Substitutions in a minibinder against Treponema Cas2

The target is the CRISPR-associated endoribonuclease Cas2 from Treponema.

Target sequence: MIYYIAYDISDTDARTKTAQLLENIGTRIQHSLFSCELVPAHLDDVFDQLSALIDPECDSLHIYPVCHTCVQGIKVLGKPPCPLEIPYFML

Starting binder sequence: SAEEAIYEIKRLRARWRESDRARLRDVALRLARALGATRVRVEPDVIFFDFDRDGERYILMVFTAYPKPIIHVIRNR

Folding the sequences together gives this model.
Amino acid sequence: MIYYIAYDISDTDARTKTAQLLENIGTRIQHSLFSCELVPAHLDDVFDQLSALIDPECDSLHIYPVCHTCVQGIKVLGKPPCPLEIPYFML
Amino acid sequence: SAEEAIYEIKRLRARWRESDRARLRDVALRLARALGATRVRVEPDVIFFDFDRDGERYILMVFTAYPKPIIHVIRNR
């Protein structure tokens, strides 16, 4: 299954480790966005590893399973950005 | 403008119909242009682009694969 994994990590060491982990299992799409083909059990392991690297008070981790029945599988950890003029849509 | 595109996206999502999916893609691309976006990527199920705001860089993600569209933003450090 294809997952998009996006992150906003302030600590440089944690950010580097996150990128290195994701480069081993997927393709970088944008600076902080990866596309990874994983089975769900492997995604759970990846999520656990990434969760240990981030500080939810100042970082964010977003995971999107790409299939039309997969909306319940979206994972968002941390504090999503809220630019005043561009609303954040969780709808 | 970006404000007009955001408003149209909100309207489409509020009264979502499957036939709106192509229109959402068009509006998302107009939003990207209005924001001066870079690295615009159009996939069958999602559109991403980078944009700058107030000295910060963001990734906007428009997921069109789900039964109702999801639009998320994350800071792109």
């Amino acid at each position: 299954m294809i997952y998009y994994i996006a992150y906003d990590i302030s600590d440089t060491d944690a950010r580097t480790k996150t990128a290195q982990l994701l480069e081993n299992i997927g393709t970088r799409i944008q600076h902080s966005l990866f596309s990874c083909e994983l089975v769900p059990a492997h995604l759970d392991d990846v999520f656990d590893q990434l969760s240990a690297l981030i500080d939810p008070e100042c970082d964010s981790l977003h995971i999107y399973p790409v299939c039309h029945t997969c909306v319940q599988g979206i994972k968002v950890l941390g504090k999503p950005p809220c630019p005043l003029e561009i609303p954040y849509f969780m709808l | 403008s970006a404000e007009e595109a955001i408003y149209e996206i909100k309207r489409l999502r509020a009264r979502w119909r499957e036939s709106d999916r192509a229109r959402l893609r068009d509006v998302a691309l107009r939003l990207a242009r209005a924001l001066g976006a870079t690295r615009v990527r159009v996939e069958p199920d999602v559109i991403f682009f980078d944009f700058d705001r107030d000295g910060e860089r963001y990734i906007l993600m428009v997921f069109t694969a789900y039964p109702k569209p999801i639009i998320h933003v994350i800071r792109n450090r």

All structures and binding effects here are model predictions, and experiments might show otherwise.

1. For the binder carrying p.Val46Leu + p.Phe48Tyr, predicted association is strongly disfavored relative to the starting design, the initial reference. In the binder's second strand, Val46 rests on target Tyr4, and Phe48 on target Tyr4, Ile29 and Leu33. Extra bulk or a hydroxyl may fit this hydrophobic patch poorly, but the candidate cannot be placed reliably.

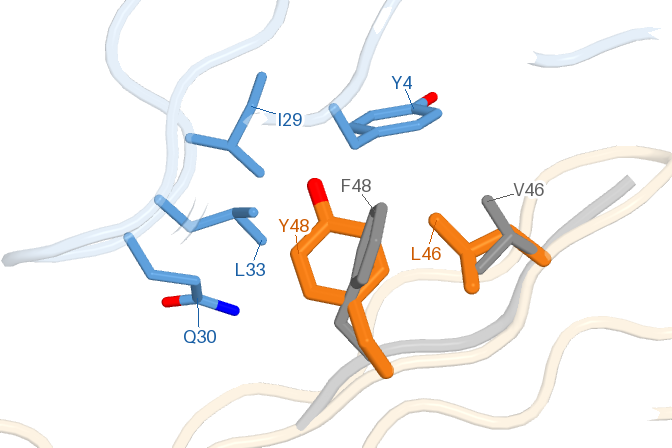
p.Val46Leu + p.Phe48Tyr overlaid on the reference pose near target Tyr4, Ile29 and Leu33, with old side chains gray, new ones orange and target residues blue. Throughout, dashed lines are the polar contacts of just the one model drawn; the text counts only contacts that most of the models share.

2. p.Val46Gly + p.Pro67Ser is predicted to weaken binding greatly. Glycine removes the side chain that meets target Tyr4, and serine replaces a loop proline lying against target His68. Both could add backbone flexibility, although no dependable pose emerges to support this.

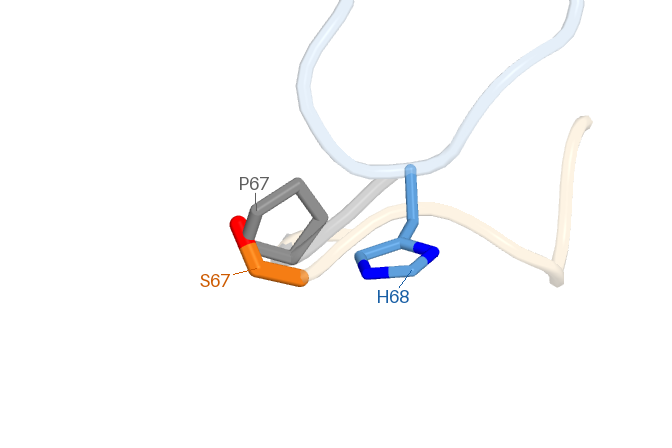
p.Pro67Ser overlaid on the reference pose beside target His68.

3. Candidate p.Ile71Val shows a predicted gain in affinity and becomes the reference. This residue in the binder's fourth strand touches target Phe89 before and after. Valine keeps the branched, hydrophobic character with one carbon fewer, but the contacts do not explain the gain.

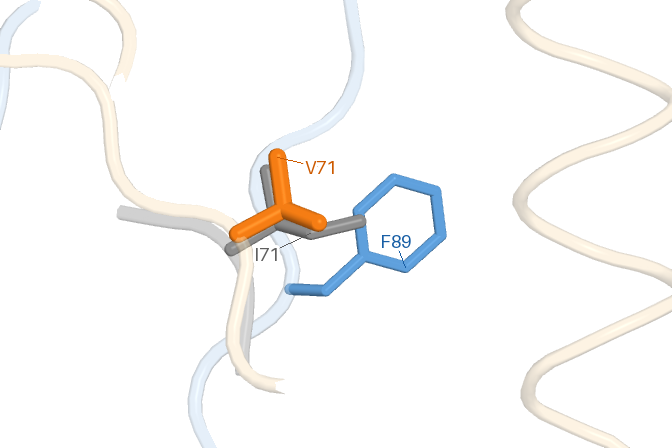
p.Ile71Val beside target Phe89.

4. With p.Glu3Asp + p.Leu31Phe + p.Asn76Ala, the modelled complex seems far more loosely bound and has no settled arrangement. The binder's helical Glu3 and Leu31 make no lasting target contact, and its loop residue Asn76 only grazes target Gln30, His31 and Ser32. Disturbed packing within the binder or the loss of a polar group could be responsible.

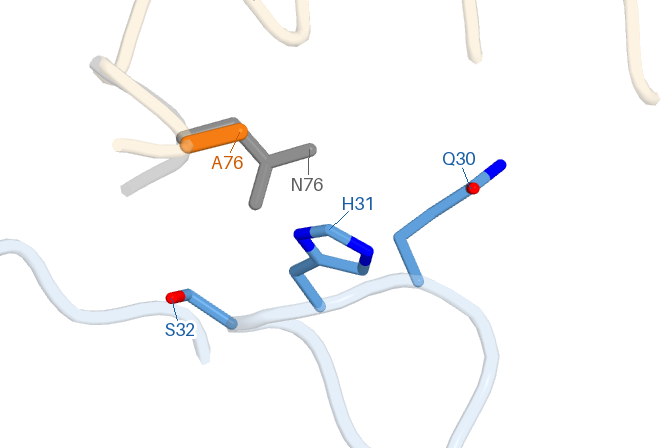
p.Asn76Ala overlaid on the reference pose near target Gln30, His31 and Ser32.

5. For the binder carrying p.Arg77Trp, predicted association is much less favorable than for the reference. The binder's terminal Arg77 forms a salt bridge with target Asp8, lies against Ser10 and hydrogen-bonds through its backbone to His31. Neutral tryptophan cannot keep the salt bridge, and in this background it finds no reliable placement.

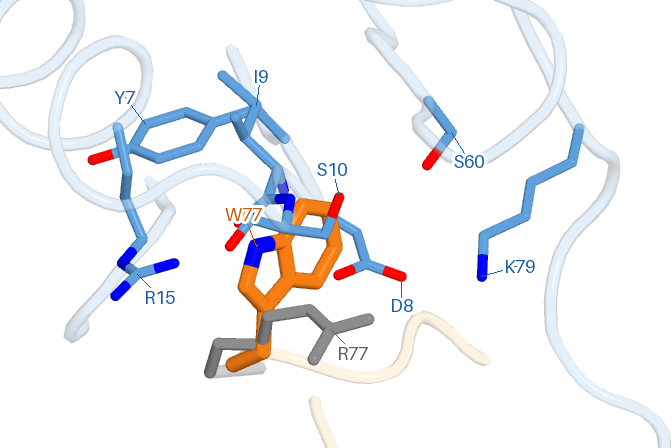
p.Arg77Trp overlaid on the reference pose near target Asp8, Ser10 and Arg15.

6. p.Leu35Phe + p.Pro67Leu + p.Ile70Thr sharply weakens predicted binding, leaving the pose uncertain. Binder Leu35, in the second helix, has no stable target contact, whereas Pro67 meets target His68 and Ile70, in the fourth strand, meets target Leu91. Polar threonine may suit that leucine less well, but its effect is not isolated.

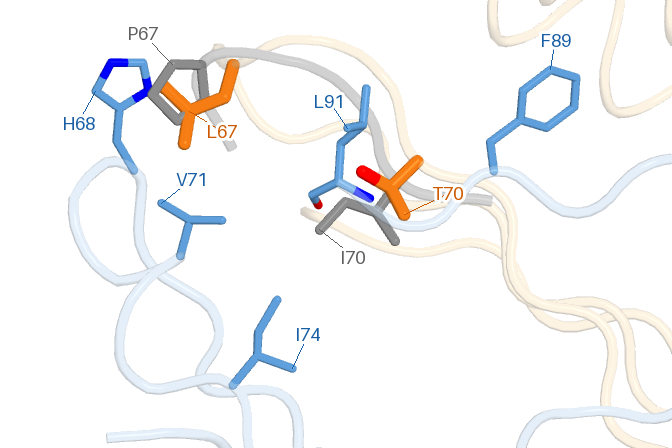
p.Pro67Leu and p.Ile70Thr overlaid on the reference pose near target His68 and Leu91.

7. Candidate p.Asn76Asp shows essentially no change in predicted affinity and is not retained. Where asparagine only brushes the target, aspartate rests against target His31 and hydrogen-bonds to the backbone and side chain of Ser32. Binder Val71 meanwhile loses target Phe89, which may offset the new bonds.

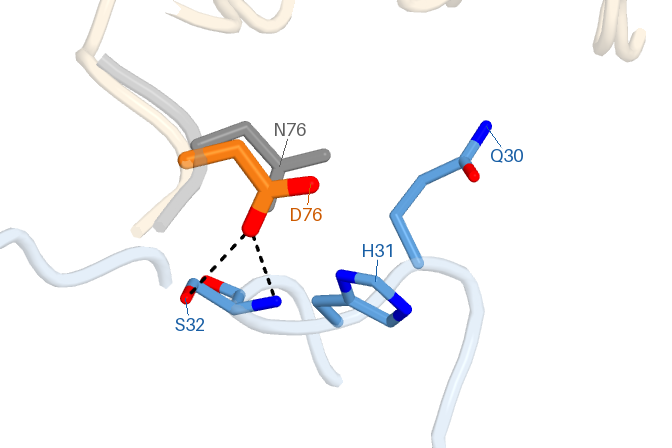
p.Asn76Asp beside target Gln30, His31 and Ser32.

8. With p.Ile6Val, the modelled complex seems about as tightly bound, and the reference stands. This residue in the binder's first helix trades contact with target Ile86 for contact with Phe89, apparently an even exchange of hydrophobic partners.

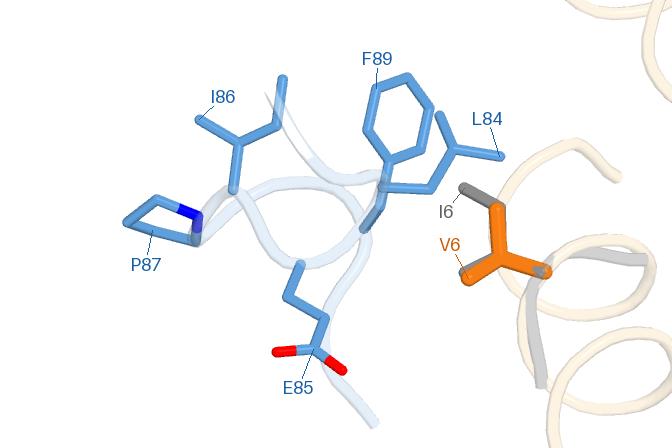
p.Ile6Val near target Ile86 and Phe89.

9. For the binder carrying p.Ile74Ser, predicted association is disfavored relative to the reference. In the binder's fourth strand, Ile74 covers target Ala6, Tyr7 and His62, whereas the smaller, polar serine touches Pro81. Binder Phe63, Pro67 and Val71 lose target Tyr4, His68 and Phe89, respectively. In this background, these losses seem to outweigh gains such as binder Met61 reaching target Leu33.

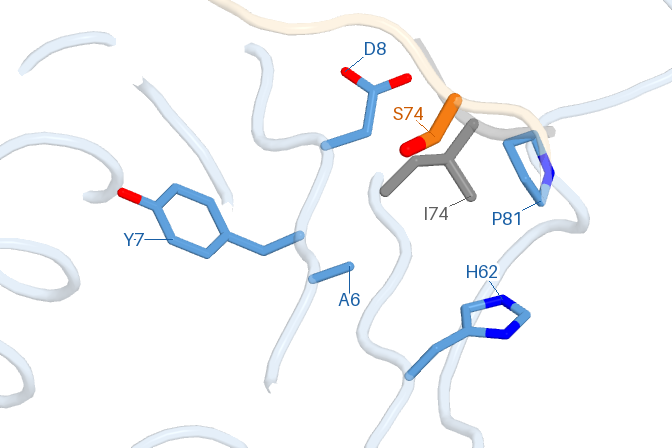
p.Ile74Ser among target Ala6, Tyr7, His62 and Pro81.

10. p.Asn76Asp + p.Arg77Trp is predicted to weaken binding severely. Binder Asp76 hydrogen-bonds to the backbone of target His31 and Ser32, while Trp77 bonds to target Asp8 and lies against Ser10 and Arg15. However, the salt bridge disappears, and binder Arg53, Tyr66 and Pro67 lose target Leu84, Cys70 and His68, respectively. The new tail contacts may come at the expense of fit elsewhere.

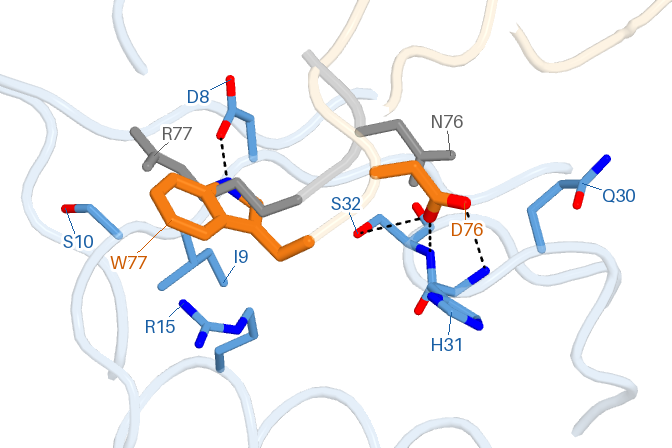
p.Asn76Asp + p.Arg77Trp near target Asp8, Arg15, His31 and Ser32.

11. Candidate p.Asp45His + p.Pro67Thr + p.Asn76Asp shows a predicted gain in affinity, and all three substitutions enter the reference. In the binder's loops, His45 keeps target Val66 and adds Cys67, while Thr67 touches target His68 and Thr69 and forms a main-chain hydrogen bond with His68. Unlike proline, threonine has a backbone NH available for such bonding. Asp76 again engages the backbone of target His31 and Ser32. Because it made little difference alone, the gain probably involves one or both of the other substitutions.

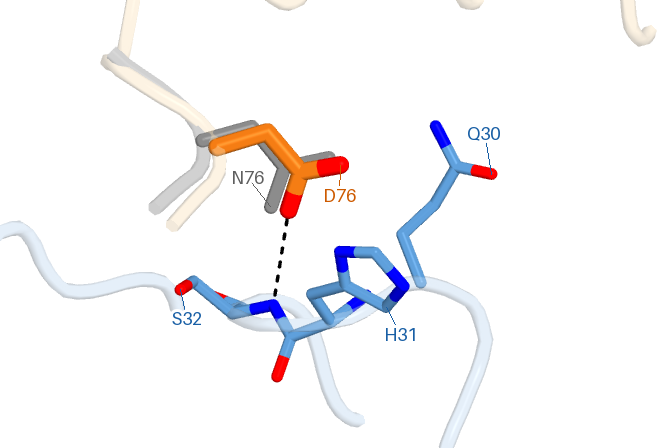
p.Asn76Asp next to target Gln30, His31 and Ser32.

12. With p.Ile74Ser + p.Arg77Trp, the modelled complex seems more tightly bound, and both are carried forward. Binder residue 74 moves from target Ala6 and His62 to Asp8. Trp77 gives up the salt bridge but hydrogen-bonds to target Asp8, spreads over Ile9, Ser10 and Arg15, and removes a positive charge near Arg15. Binder Phe51 and Met61 gain target Leu84 and Leu33, although Phe48 loses Tyr4. Each substitution was unfavorable alone, so the benefit appears to depend on their pairing, on the substitutions just adopted, or on both.

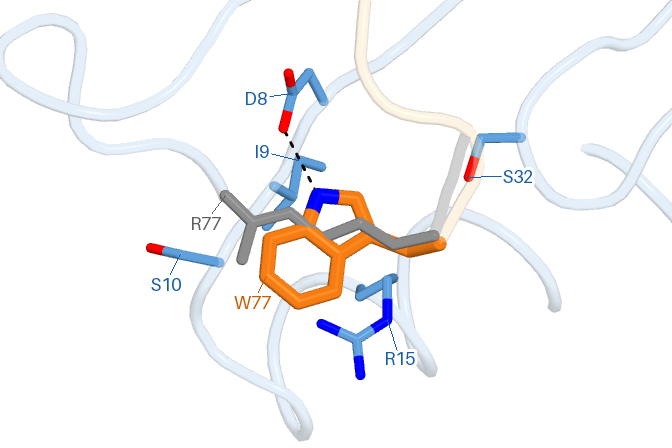
p.Arg77Trp among target Asp8, Ile9, Ser10, Arg15 and Ser32.

13. For the binder carrying p.Tyr7Gln + p.Glu43Arg + p.Phe63Glu, predicted association is heavily disfavored, with no trustworthy pose. In the reference, helical Tyr7 rests on target Pro87, Glu43 in the first strand skims target Tyr4, and Phe63 in the third meets target Tyr64. Replacing both aromatic rings with polar groups plausibly costs hydrophobic contact, though the charge reversal at 43 may also contribute.

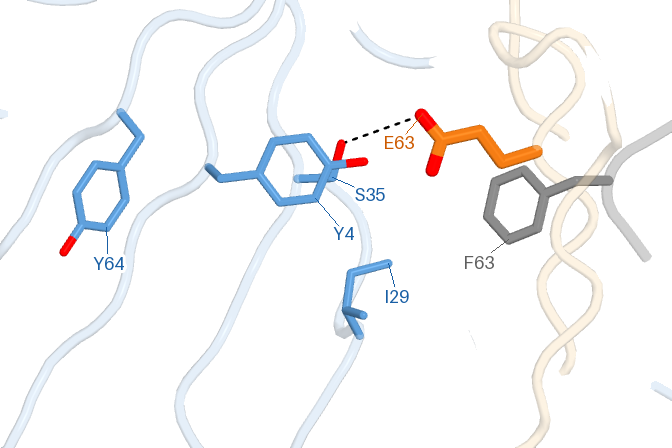
p.Phe63Glu near target Tyr4, Ile29 and Tyr64.

14. p.Glu3Arg + p.Glu18Pro + p.Trp77Arg greatly weakens predicted binding, and the candidate's position is unresolved. Binder Glu3 has no persistent target contact, and Glu18 only grazes target His68, but proline could disrupt the second helix there. Arginine at 77 also removes the broad ring that covers target Asp8, Ile9, Ser10 and Arg15.

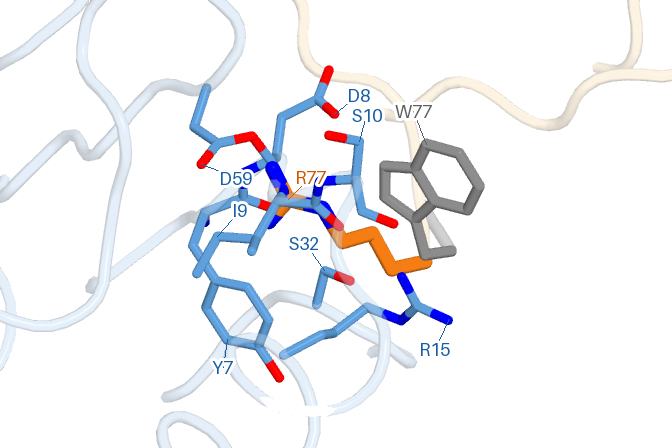
p.Trp77Arg overlaid on the reference pose near target Asp8, Ile9, Ser10 and Arg15.

15. Candidate p.Ser74Ile + p.Asp76Asn + p.Trp77Arg shows a predicted loss in affinity. With these starting residues restored, Ile74 regains target Ala6 and His62, and Arg77 its salt bridge with target Asp8. However, Asn76 lacks aspartate's hydrogen bonds, binder Ile59 and Met61 lose target Leu33, and binder His72 loses target His62. Ser74, Asp76 and Trp77 therefore appear preferable as a set in this background.

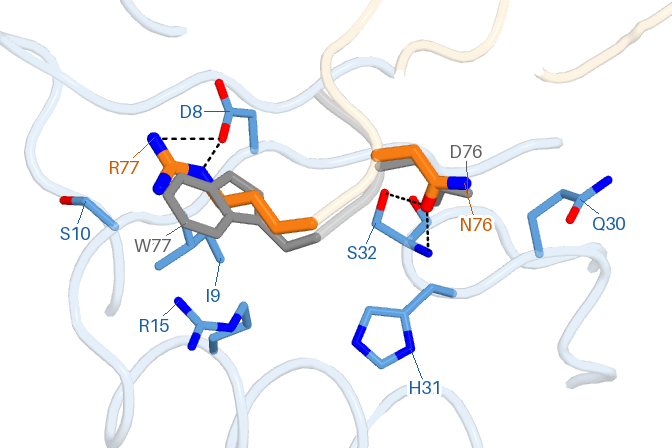
p.Asp76Asn and p.Trp77Arg near target Asp8, Arg15, His31 and Ser32.

16. With p.Phe48Trp + p.Tyr66Asn + p.Asp76Arg, the modelled complex seems much more loosely bound and lacks a credible pose. Binder Phe48 sits against target Ile29, Gln30 and Leu33, where tryptophan may be too large. The binder's loop residue Tyr66 bonds to the backbone of target Pro65 and covers Cys70, Val71 and Ile74, a surface asparagine can hardly span. Arginine at 76 replaces the carboxylate beside target His31 and Ser32. Any of these could explain the decline.

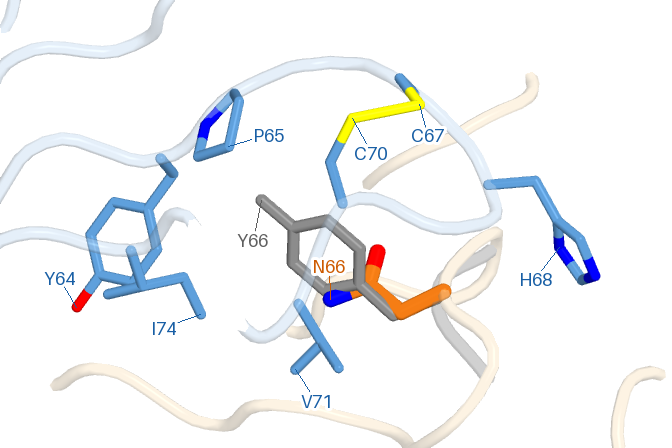
p.Tyr66Asn overlaid on the reference pose near target Pro65, Cys70, Val71 and Ile74.

17. For the binder carrying p.His45Asp + p.Thr67Pro + p.Ser74Arg, predicted association falls far below that of the reference. The reversions remove the histidine touching target Val66 and Cys67 and the threonine bonded to target His68. Arginine might pair with target Asp8, which binder Ser74 touches, but is much bulkier. Without a convincing pose, the causes remain inseparable.

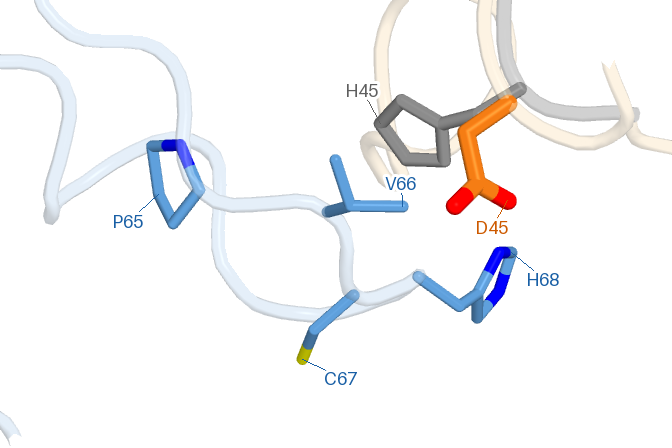
p.His45Asp overlaid on the reference pose near target Val66 and Cys67.

The best design is candidate 12, carrying p.Asp45His + p.Pro67Thr + p.Ile71Val + p.Ile74Ser + p.Asn76Asp + p.Arg77Trp. It is predicted to bind far better than the starting design, with a confidently modelled interface.

Final binder sequence: SAEEAIYEIKRLRARWRESDRARLRDVALRLARALGATRVRVEPHVIFFDFDRDGERYILMVFTAYTKPIVHVSRDW

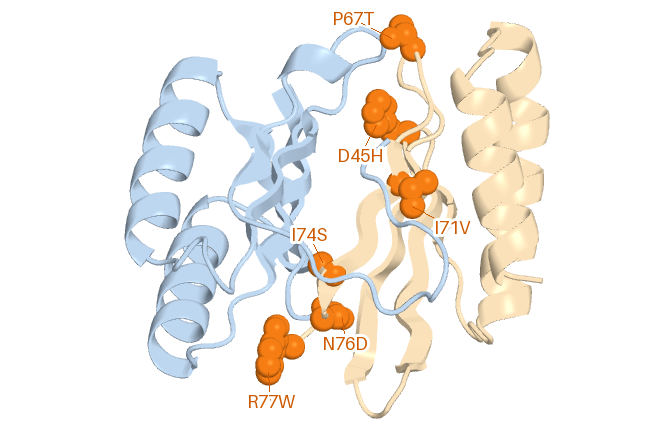
The final complex, with the target pale blue, the binder pale orange and side chains that differ from the start as orange spheres.

The predictions favor a binder with hydrophobic strands: Val46, Phe48, Ile59 and Met61 over target Tyr4, Ile29 and Leu33, and Phe63 against target Tyr64, to which binder His72 hydrogen-bonds. Valine is preferred to isoleucine at binder position 71, while either serves at 6. Along target residues 65 to 74, the favored binder offers histidine at 45, a large aromatic at 66, threonine with its free backbone NH at 67, and hydrophobic isoleucine at 70. At the binder's tail, the predictions favor small Ser74, hydrogen-bond-accepting Asp76 and aromatic Trp77 together, facing target Asp8 to Ser10, Arg15, His31 and Ser32, with binder Arg75 supplying a salt bridge to Asp8.

They disfavor introducing Ser74 or Trp77 alone into the earlier background. Resizing binder residues 46 or 48, making 7, 63, 66 or 70 more polar, and placing proline in the second helix also appear best avoided, although each was tested only alongside other substitutions.